The target was the small ribosomal subunit protein uS11 from a bacterium of the candidate phyla. The site spanned two helices and the neighboring loops and strands, a surface of small nonpolar side chains interspersed with charged ones.

Target sequence: MPPKAKKTSGSKKVKRNVPEANVYVIASYNNTLMTLTEPNGNVIAQASAGSCGFKGSRKSTPYAATVTAEKLMAKGAAYDVKKVKIFIKGVGTGREQAVRGLQAAGLELDAIFDITPAPHNGCRKKKRRRV

Starting antibody Fv: VH: DVQLQESGPSLVKPSQTLSLTCSVTGDSNGLSSRSWIRKFPGNRLEYMGYVDYEGYAYYNPSLKSRISITRDTSKNQYYLDLNSVTTEDTATYYCANRSLRYWGQGTLVTVSA VL: DIVLTQSPATLSVTPGNSVSLSCRASQSISSFLHWYQQKSHESPRLLIKYASYLESGIPSRFSGSGSGTDFTLSINSVETEDFGMYFCQQRYQLPYTFGGGTKLEIK

The two are predicted to dock like this:
């Protein structure tokens, strides 16, 4: 059996510092997709509400967005991301909830850009949930 | 790097309101959430709540009727008000970001007659 | 609330030896657990995020493992600067909760 590179003791992690990164969010009423990238566009990690086990109309809830963002940051944890620019495309409350989720993951927000195409098809005004 | 610093009185009398300020530097534009945590004598930590960049706040249900967390985005300052304090509220109070990665130095508040 | 139970409450160790600290959750929290160190007169310092990822600037002698309900912080070859309190913290659901702490002290 040919030898492969051995894992180092203590579960050492390959580390490449990306202290300032980008997060692209695609929010729909059926899903939330988050992609973590380097400033040059290279993908570091990706997560979706579907891949976190949420189904149906629950995709725009604060909880679904929080879990998705936490999973994204857990997948990207080796890159020690500290600050992000957020690029959001989507409808409904999913945009605001994605931002809240990314803040819960411990990221400081540098800027938030709404890249949603021009308004169409009568999206309802968003209503913030009370706790 | 984000830096946080708590300020306020170190002594508060029972039944009064405990009011603390968290001043933040190194934050790009105040788009982040800030949390309050306290540490009791005996090393028990309690998460108190947070306020987000739009002013929405979450409060630990254990404190809900007594706590208010607010912000002033123009000053990059975050405020904790805890009403009707008792000696059981004696603790070191910390502000932090929501993930609890960046912590202030903490301020001891003693509640005593 | 999710209860985190840390054991032992106090752990005495001779510098150079290795130790493990336990944190057990009252329900599954997946890997959404952080470990903190707090020395006298200091604020908490993040050591390990998401159960197993080392925070930047933390010595590699620290490591974390576990998922679900059982989590371990390990310190390989304890140094004198490592003595102090260690807390686990869950972020699976609000309110976030902390374990009662383990005091690491010189034997």
């Amino acid at each position: 059996m040919p030898p492969k590179a051995k894992k180092t003791s203590g579960s050492k992690k390959v580390k490449r510092n990306v202290p300032e990164a980008n997060v692209y969010v695609i929010a729909s009423y059926n899903n939330t997709l988050m992609t973590l990238t380097e400033p040059n566009g290279n993908v570091i990690a990706q997560a979706s509400a579907g891949s976190c086990g949420f189904k149906g109309s629950r995709k725009s809830t604060p909880y679904a967005a929080t879990v998705t963002a936490e999973k994204l940051m857990a997948k990207g944890a080796a890159y020690d991301v500290k600050k992000v620019k957020i690029f959001i495309k989507g409808v409904g409350t999913g945009r605001e909830q994605a931002v809240r989720g990314l803040q819960a993951a411990g990221l400081e927000l540098d800027a938030i850009f709404d890249i949603t195409p021009a308004p169409h098809n009568g999206c309802r005004k968003k209503k913030r949930r009370r706790v | 790097d984000v830096q946080l610093q708590e300020s306020g009185p170190s002594l508060v009398k029972p039944s009064q309101t405990l009011s603390l300020t968290c001043s933040v530097t190194g934050d790009s534009n105040g788009l982040s959430s800030r949390s309050w945590i306290r540490k009791f004598p005996g090393n028990r930590l309690e998460y108190m709540g947070y306020v987000d960049y739009e002013g929405y706040a979450y409060y630990n249900p254990s404190l809900k009727s007594r706590i208010s967390i607010t912000r002033d985005t123009s000053k990059n300052q975050y405020y904790l008000d805890l009403n009707s304090v008792t000696t059981e509220d004696t603790a070191t109070y910390y502000c932090a970001n929501r993930s609890l990665r960046y912590w202030g130095q903490g301020t001891l508040v003693t509640v005593s007659a | 609330d999710i209860v985190l139970t840390q054991s032992p409450a106090t752990l005495s160790v001779t510098p150079g030896n290795s130790v493990s600290l336990s944190c057990r959750a009252s329900q599954s929290i997946s890997s959404f657990l952080h470990w903190y160190q707090q020395k006298s007169h200091e604020s908490p310092r993040l050591l390990i995020k998401y159960a197993s990822y080392l925070e930047s600037g933390i010595p590699s002698r620290f490591s974390g493992s576990g998922s679900g309900t059982d989590f371990t912080l390990s310190i390989n070859s304890v140094e004198t600067e490592d003595f102090g309190m260690y807390f686990c913290q869950q972020r699976y659901q609000l309110p976030y909760t902390f374990g009662g702490g383990t005091k690491l002290e010189i034997k």

Residues are numbered sequentially along each chain, not by an antibody convention. Every structure and binding effect described here was predicted by computation, and none was measured. In the starting model, the heavy chain covered the target from Val99 to Ile112, while the light chain lay mainly along Glu70 to Asp80. A script chose the mutations, and each design was made from the current lead and compared with it.

The first design combined heavy-chain Leu31Met and Tyr53Ile, and the predicted effect was negative. Leu31 had rested against target Leu109, Asp110 and Ala111, and Tyr53 against target Val99, Gln103 and Ile112. The variant could not be placed reliably, so its contacts were unknown. Both replacements were hydrophobic, which suggested that shape mattered at one or both positions.

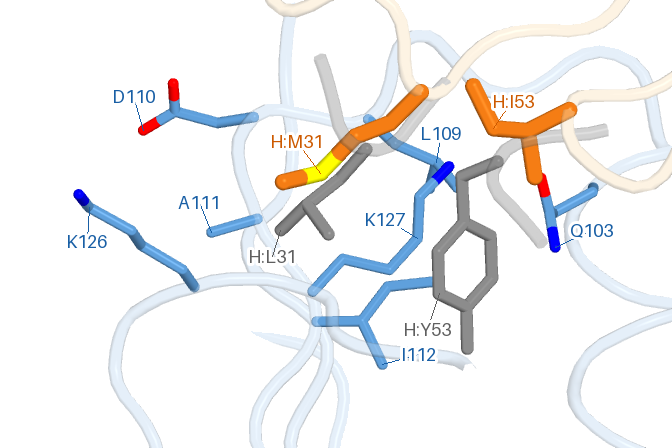
Heavy-chain Leu31Met and Tyr53Ile near target Gln103, Leu109, Ala111 and Ile112, with old side chains gray, new ones orange and target residues blue. These views use one predicted model apiece and draw its polar contacts as dashes; a bond that most other predictions lack is treated as absent in the text.

Heavy-chain Glu54Gln with light-chain Tyr50Leu was computed to be strongly unfavorable. Glu54 had only grazed target Arg100, whereas Tyr50 had hydrogen-bonded to target Glu70 and covered Met73 and Ala74. No dependable pose emerged. Losing the ring seemed the likelier cause, though the mutations were not separated.

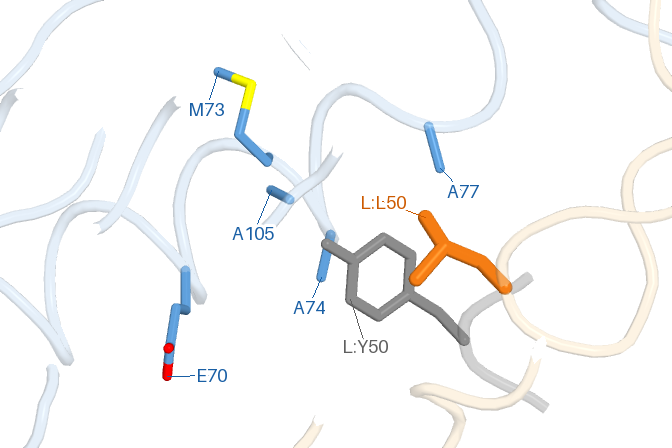
Light-chain Tyr50Leu beside target Glu70, Met73 and Ala74.

For heavy-chain Ser32Asn and Arg98Asn, the predicted effect was large and positive, and this design became the current lead. Ser32 had hydrogen-bonded to target Glu108; Asn32 packed against that residue and bonded to the backbone of target Leu109. Arg98 had leaned on target Ala104, while Asn98 bonded to the backbone of target Gln103 and contacted Gly106. The pose shifted too, bringing heavy-chain Tyr50 onto target Ala104, light-chain Phe32 onto target Lys71, and light-chain Arg91 into packing contact with target Glu70. Short amides suit exposed backbone, which plausibly explained the gain, but neither could be credited alone.

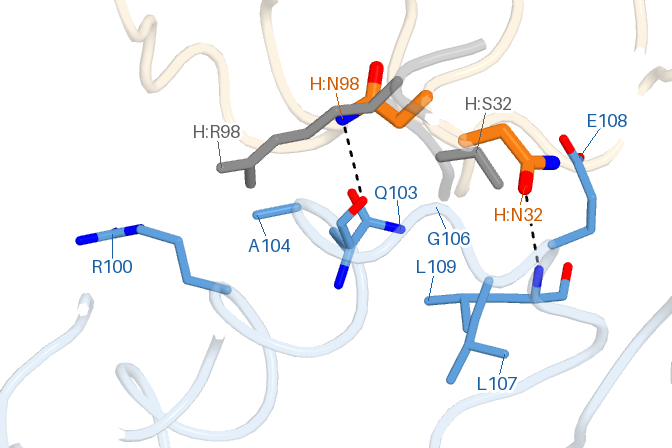
Heavy-chain Ser32Asn and Arg98Asn with target Gln103, Gly106, Glu108 and Leu109.

Heavy-chain Tyr50Val and Asn97Leu came next, with a strongly negative predicted effect. Tyr50 had touched target Ala104, and Asn97 had hydrogen-bonded to target Glu108. The new pose was too uncertain to interpret, but valine has less reach than tyrosine, and leucine offers a carboxylate no hydrogen bond.

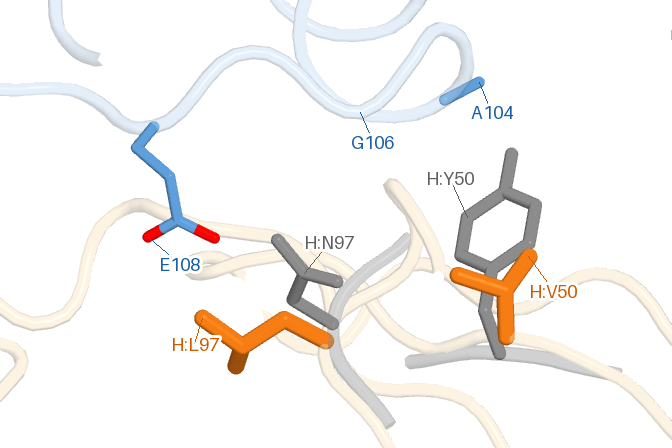
Heavy-chain Tyr50Val and Asn97Leu, laid onto the earlier pose, near target Ala104 and Glu108.

Pairing heavy-chain Arg34Gln with Tyr53Glu was computed to be very unfavorable. Arg34 had formed a salt bridge with target Glu108, and Tyr53 had lain against target Gln103 and Ile112. No credible placement was found. Removing a positive charge while adding a negative one probably suited this acidic, partly hydrophobic patch poorly.

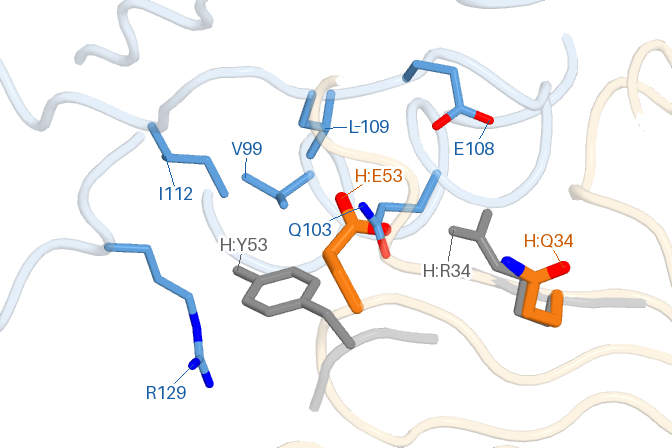
Heavy-chain Arg34Gln and Tyr53Glu, superimposed on the earlier pose, with target Gln103, Glu108 and Ile112.

Light-chain Phe32Glu and Arg91Lys had a large negative predicted effect. Phe32 had covered target Glu70 and Lys71, while Arg91 had paired with Glu70 and bonded to the backbone of target Ala105. Without a reliable pose, the reasons remained inferences: the new glutamate may have repelled Glu70, and lysine may have failed to reproduce arginine's spread of hydrogen bonds.

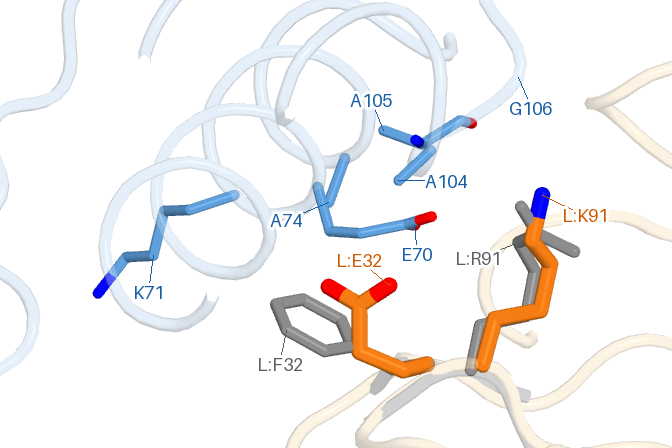
Light-chain Phe32Glu and Arg91Lys, laid onto the earlier pose, near target Glu70, Lys71 and Ala105.

With heavy-chain Tyr50Leu and light-chain Tyr96His, the predicted effect was about neutral, and the current lead stayed. Leu50 preserved the packing against target Ala104, but His96 lost tyrosine's bond to that residue's backbone. Heavy-chain Ser33 and Asn98 gained bonds to the target backbone while light-chain Arg91 lost one, so the changes may have cancelled.

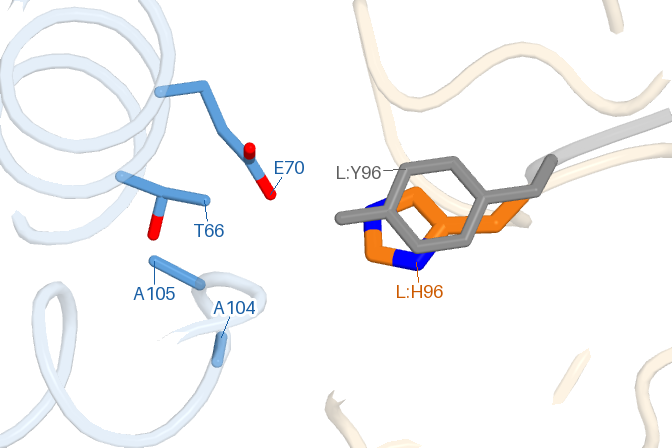
Light-chain Tyr96His beside target Thr66, Glu70 and Ala104.

Heavy-chain Tyr56Ser plus Asn97Asp was computed to be unfavorable. Ser56 scarcely reached target Arg100, where the ring had packed. Asp97 replaced a hydrogen bond to target Glu108 with a nearby like charge, a probable source of repulsion. Packing against target Ala111 and Ile112 also fell away.

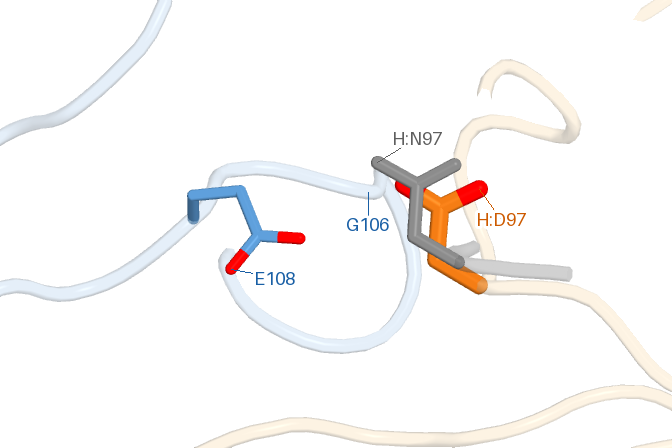
Heavy-chain Asn97Asp near target Gly106 and Glu108.

The predicted effect of light-chain Lys49Arg and Tyr53Leu was negative. Arg49 kept the salt bridge to target Asp80 and added a bond to the backbone of target Ala77, and Leu53 still covered target Ala77 and Ala78. Light-chain Ser56 lost its hydrogen bond to Asp80, but otherwise the contacts explained little.

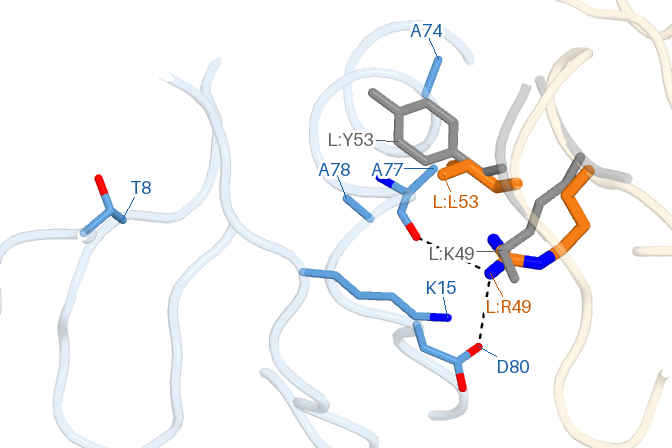
Light-chain Lys49Arg and Tyr53Leu with target Ala77, Ala78 and Asp80.

A design carrying heavy-chain Tyr56Glu and light-chain Tyr53Phe was computed to be unfavorable. Glu56 made only a glancing contact with target Arg100, despite the opposite charges. Phe53 retained target Ala77 and Ala78 and added Lys12. The heavy chain gained hydrogen bonds elsewhere but lost packing against target Glu108 and Ile112. As with serine, removing the ring at heavy-chain position 56 may have been costly.

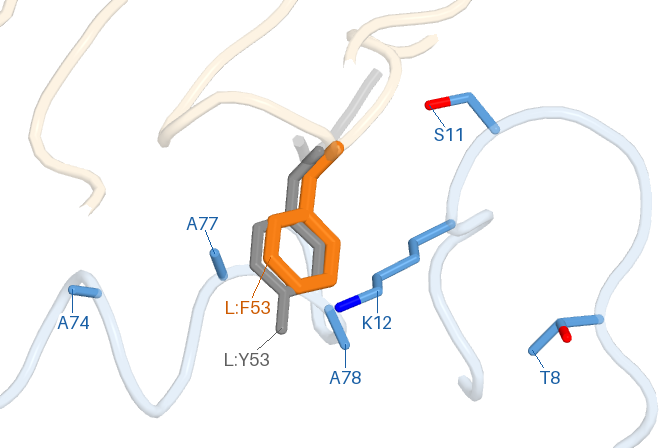
Light-chain Tyr53Phe near target Lys12, Ala77 and Ala78.

Heavy-chain Ser99His and light-chain Arg91Ile gave a strongly negative predicted effect. His99 sat more closely on target Gly106 than serine had. Ile91, however, hardly reached target Glu70, giving up both the salt bridge and the bond to target Ala105. Light-chain Tyr50 also lost its bond to Glu70, and stripping that carboxylate of partners probably outweighed any added packing.

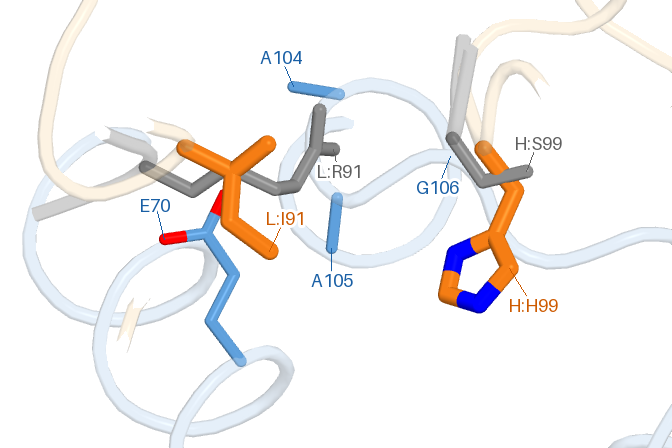
Heavy-chain Ser99His and light-chain Arg91Ile with target Glu70, Ala105 and Gly106.

Light-chain Tyr50Phe with Tyr96Arg was computed to be favorable, and both were carried forward. Phe50 gave up the hydrogen bond to target Glu70 but stayed on Met73 and Ala74. Arg96 kept the backbone bond to target Ala104 and added a salt bridge to Glu70, which may have more than repaid the missing hydroxyl. Light-chain Ser56 lost its bond to target Asp80 here too, so that loss was compatible with improvement.

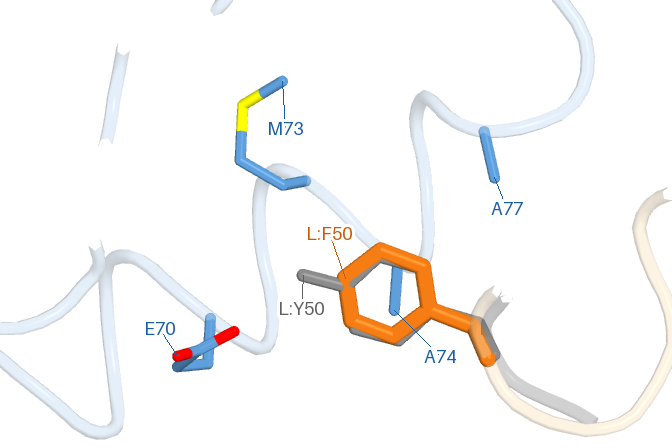
Light-chain Tyr50Phe beside target Glu70, Met73 and Ala74.

For light-chain Phe32Leu and Tyr92Ile, the predicted effect was positive, making this the current lead. Leu32 covered target Glu70 and Lys71 as phenylalanine had, and Ile92, like tyrosine, only brushed target Tyr63 and Val67. Light-chain Phe50 gained contact with target Ala77, and light-chain Ser56 lost a bond to target Lys82. These small changes did not clearly explain the gain.

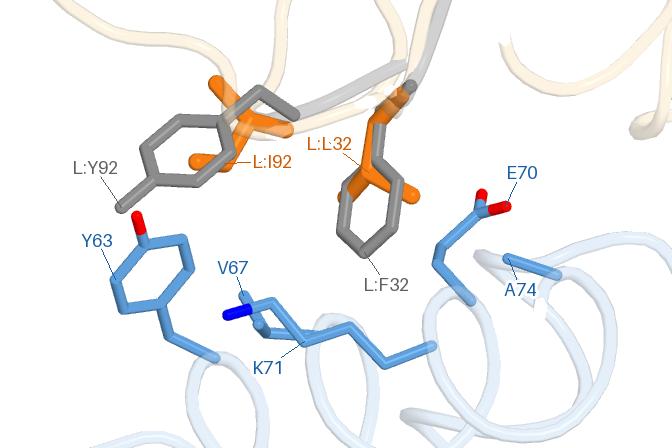
Light-chain Phe32Leu and Tyr92Ile with target Tyr63, Val67, Glu70 and Lys71.

Light-chain Phe50Leu and Arg91Phe were together computed to be highly unfavorable. The variant had no trustworthy pose. It lacked both the ring that had covered target Met73, Ala74 and Ala77 and one of the arginines paired with target Glu70. Either loss could have been responsible, and each echoed earlier results.

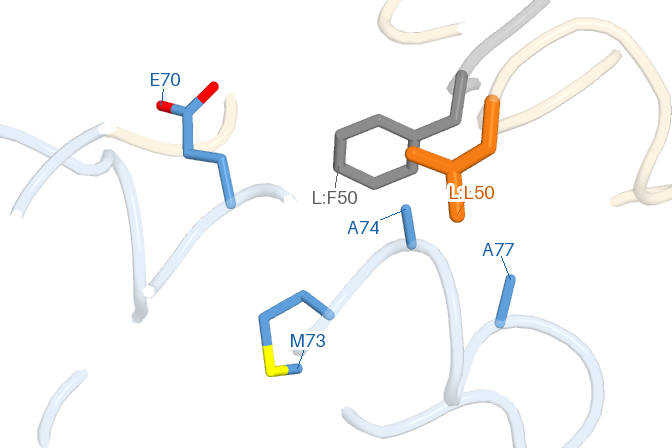
Light-chain Phe50Leu near target Met73, Ala74 and Ala77.

Heavy-chain Ser33Ala with the light-chain reversion Arg96Tyr had a negative predicted effect. Ala33 lost serine's hydrogen bond to target Gln103. Tyr96 held the backbone of target Ala104 but could not form the salt bridge to Glu70. New interactions elsewhere, including a salt bridge from heavy-chain Glu54 to target Arg100, apparently did not compensate.

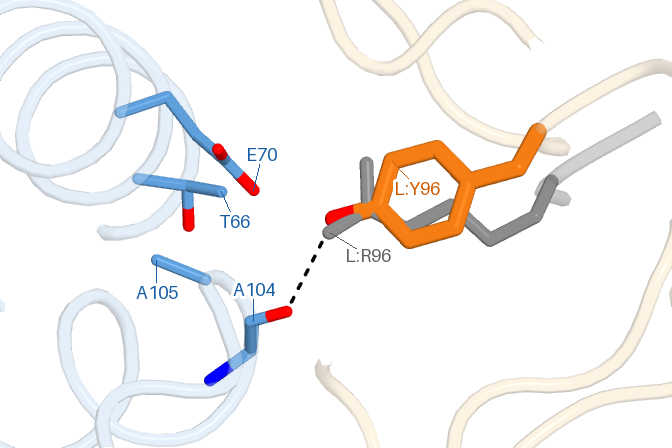
Light-chain Arg96Tyr beside target Glu70 and Ala104.

Light-chain Phe50Tyr and Arg96Trp left the prediction essentially unchanged and were not kept. Trp96 packed against target Thr66, surrendering the salt bridge and backbone bond, while Tyr50 regained its hydrogen bond to target Glu70. The restored hydroxyl and new packing may together have offset the loss of arginine.

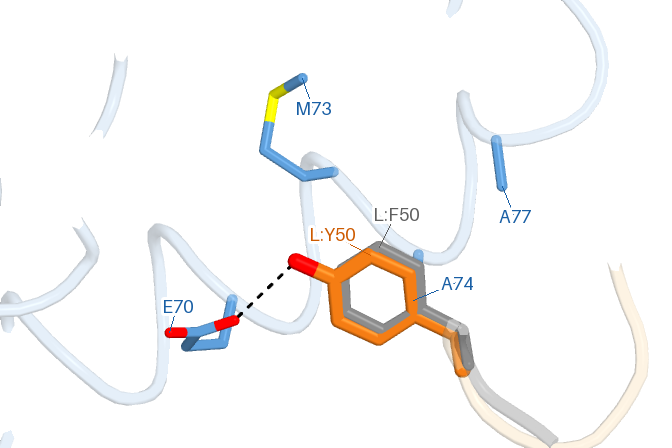
Light-chain Phe50Tyr with target Glu70, Met73 and Ala74.

Combining light-chain Leu32Phe and Tyr53Asn was computed to be unfavorable. Phe32 contacted target Glu70 and Lys71 just as leucine had, whereas the shorter Asn53 kept target Ala77 but lost Ala78. Heavy-chain Asp27 also approached the like charge of target Glu108, though that had happened in the preceding neutral design too. Reduced packing was a possible cause, but the reversion could also have contributed.

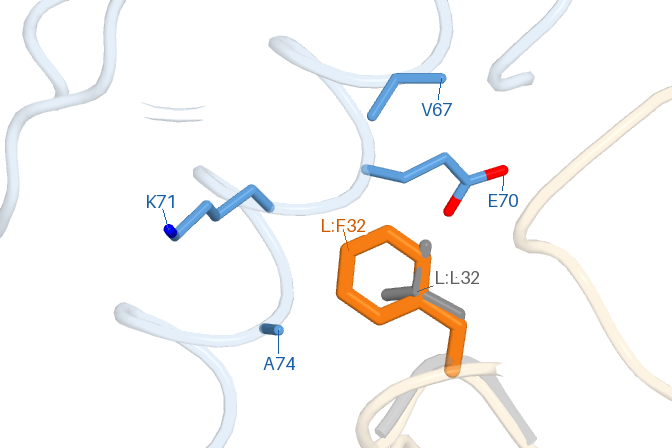
Light-chain Leu32Phe near target Glu70 and Lys71.

The best design overall was the one that introduced light-chain Phe32Leu and Tyr92Ile, on top of heavy-chain Ser32Asn and Arg98Asn and light-chain Tyr50Phe and Tyr96Arg. It was computed to be far more favorable than the start, with a confidently modelled interface.

Final sequence: VH: DVQLQESGPSLVKPSQTLSLTCSVTGDSNGLNSRSWIRKFPGNRLEYMGYVDYEGYAYYNPSLKSRISITRDTSKNQYYLDLNSVTTEDTATYYCANNSLRYWGQGTLVTVSA VL: DIVLTQSPATLSVTPGNSVSLSCRASQSISSLLHWYQQKSHESPRLLIKFASYLESGIPSRFSGSGSGTDFTLSINSVETEDFGMYFCQQRIQLPRTFGGGTKLEIK

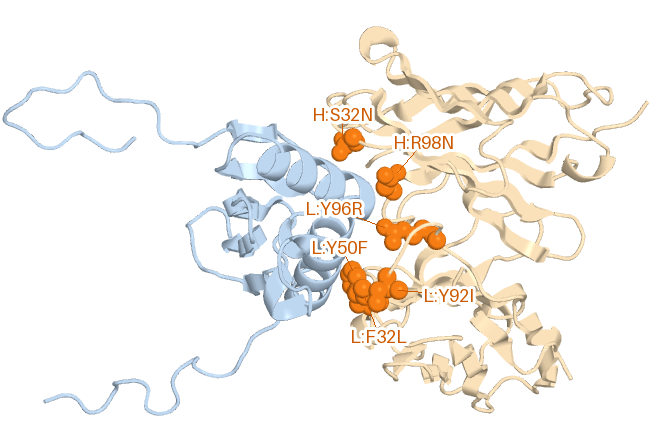
The whole final complex, with the target pale blue, the binder pale orange and the side chains that differ from the start as orange spheres.

Because mutations came in pairs, the preferences at individual positions remained inferences. Above all, the predictions favored positive or hydrogen-bonding partners for the target's carboxylates. Target Glu70 was met by light-chain Arg91 and Arg96, although light-chain Tyr50 with Trp96 served about as well as Phe50 with Arg96. Target Glu108 was met by heavy-chain Arg34 and Asn97, and target Asp80 by light-chain Lys49 and heavy-chain Arg101.

They also favored short polar side chains along the target from Gln103 to Leu109, namely heavy-chain Asn32, Ser33 and Asn98. Aromatic rings were preferred at light-chain positions 50 and 53, over the alanine-rich helix, and at heavy-chain positions 53 and 56, while leucine sufficed at light-chain position 32. The changes to avoid, by these predictions, were replacing light-chain Arg91, putting leucine at light-chain position 50, removing the polar partners of target Glu108, and introducing acidic side chains beside target Glu70 or Glu108.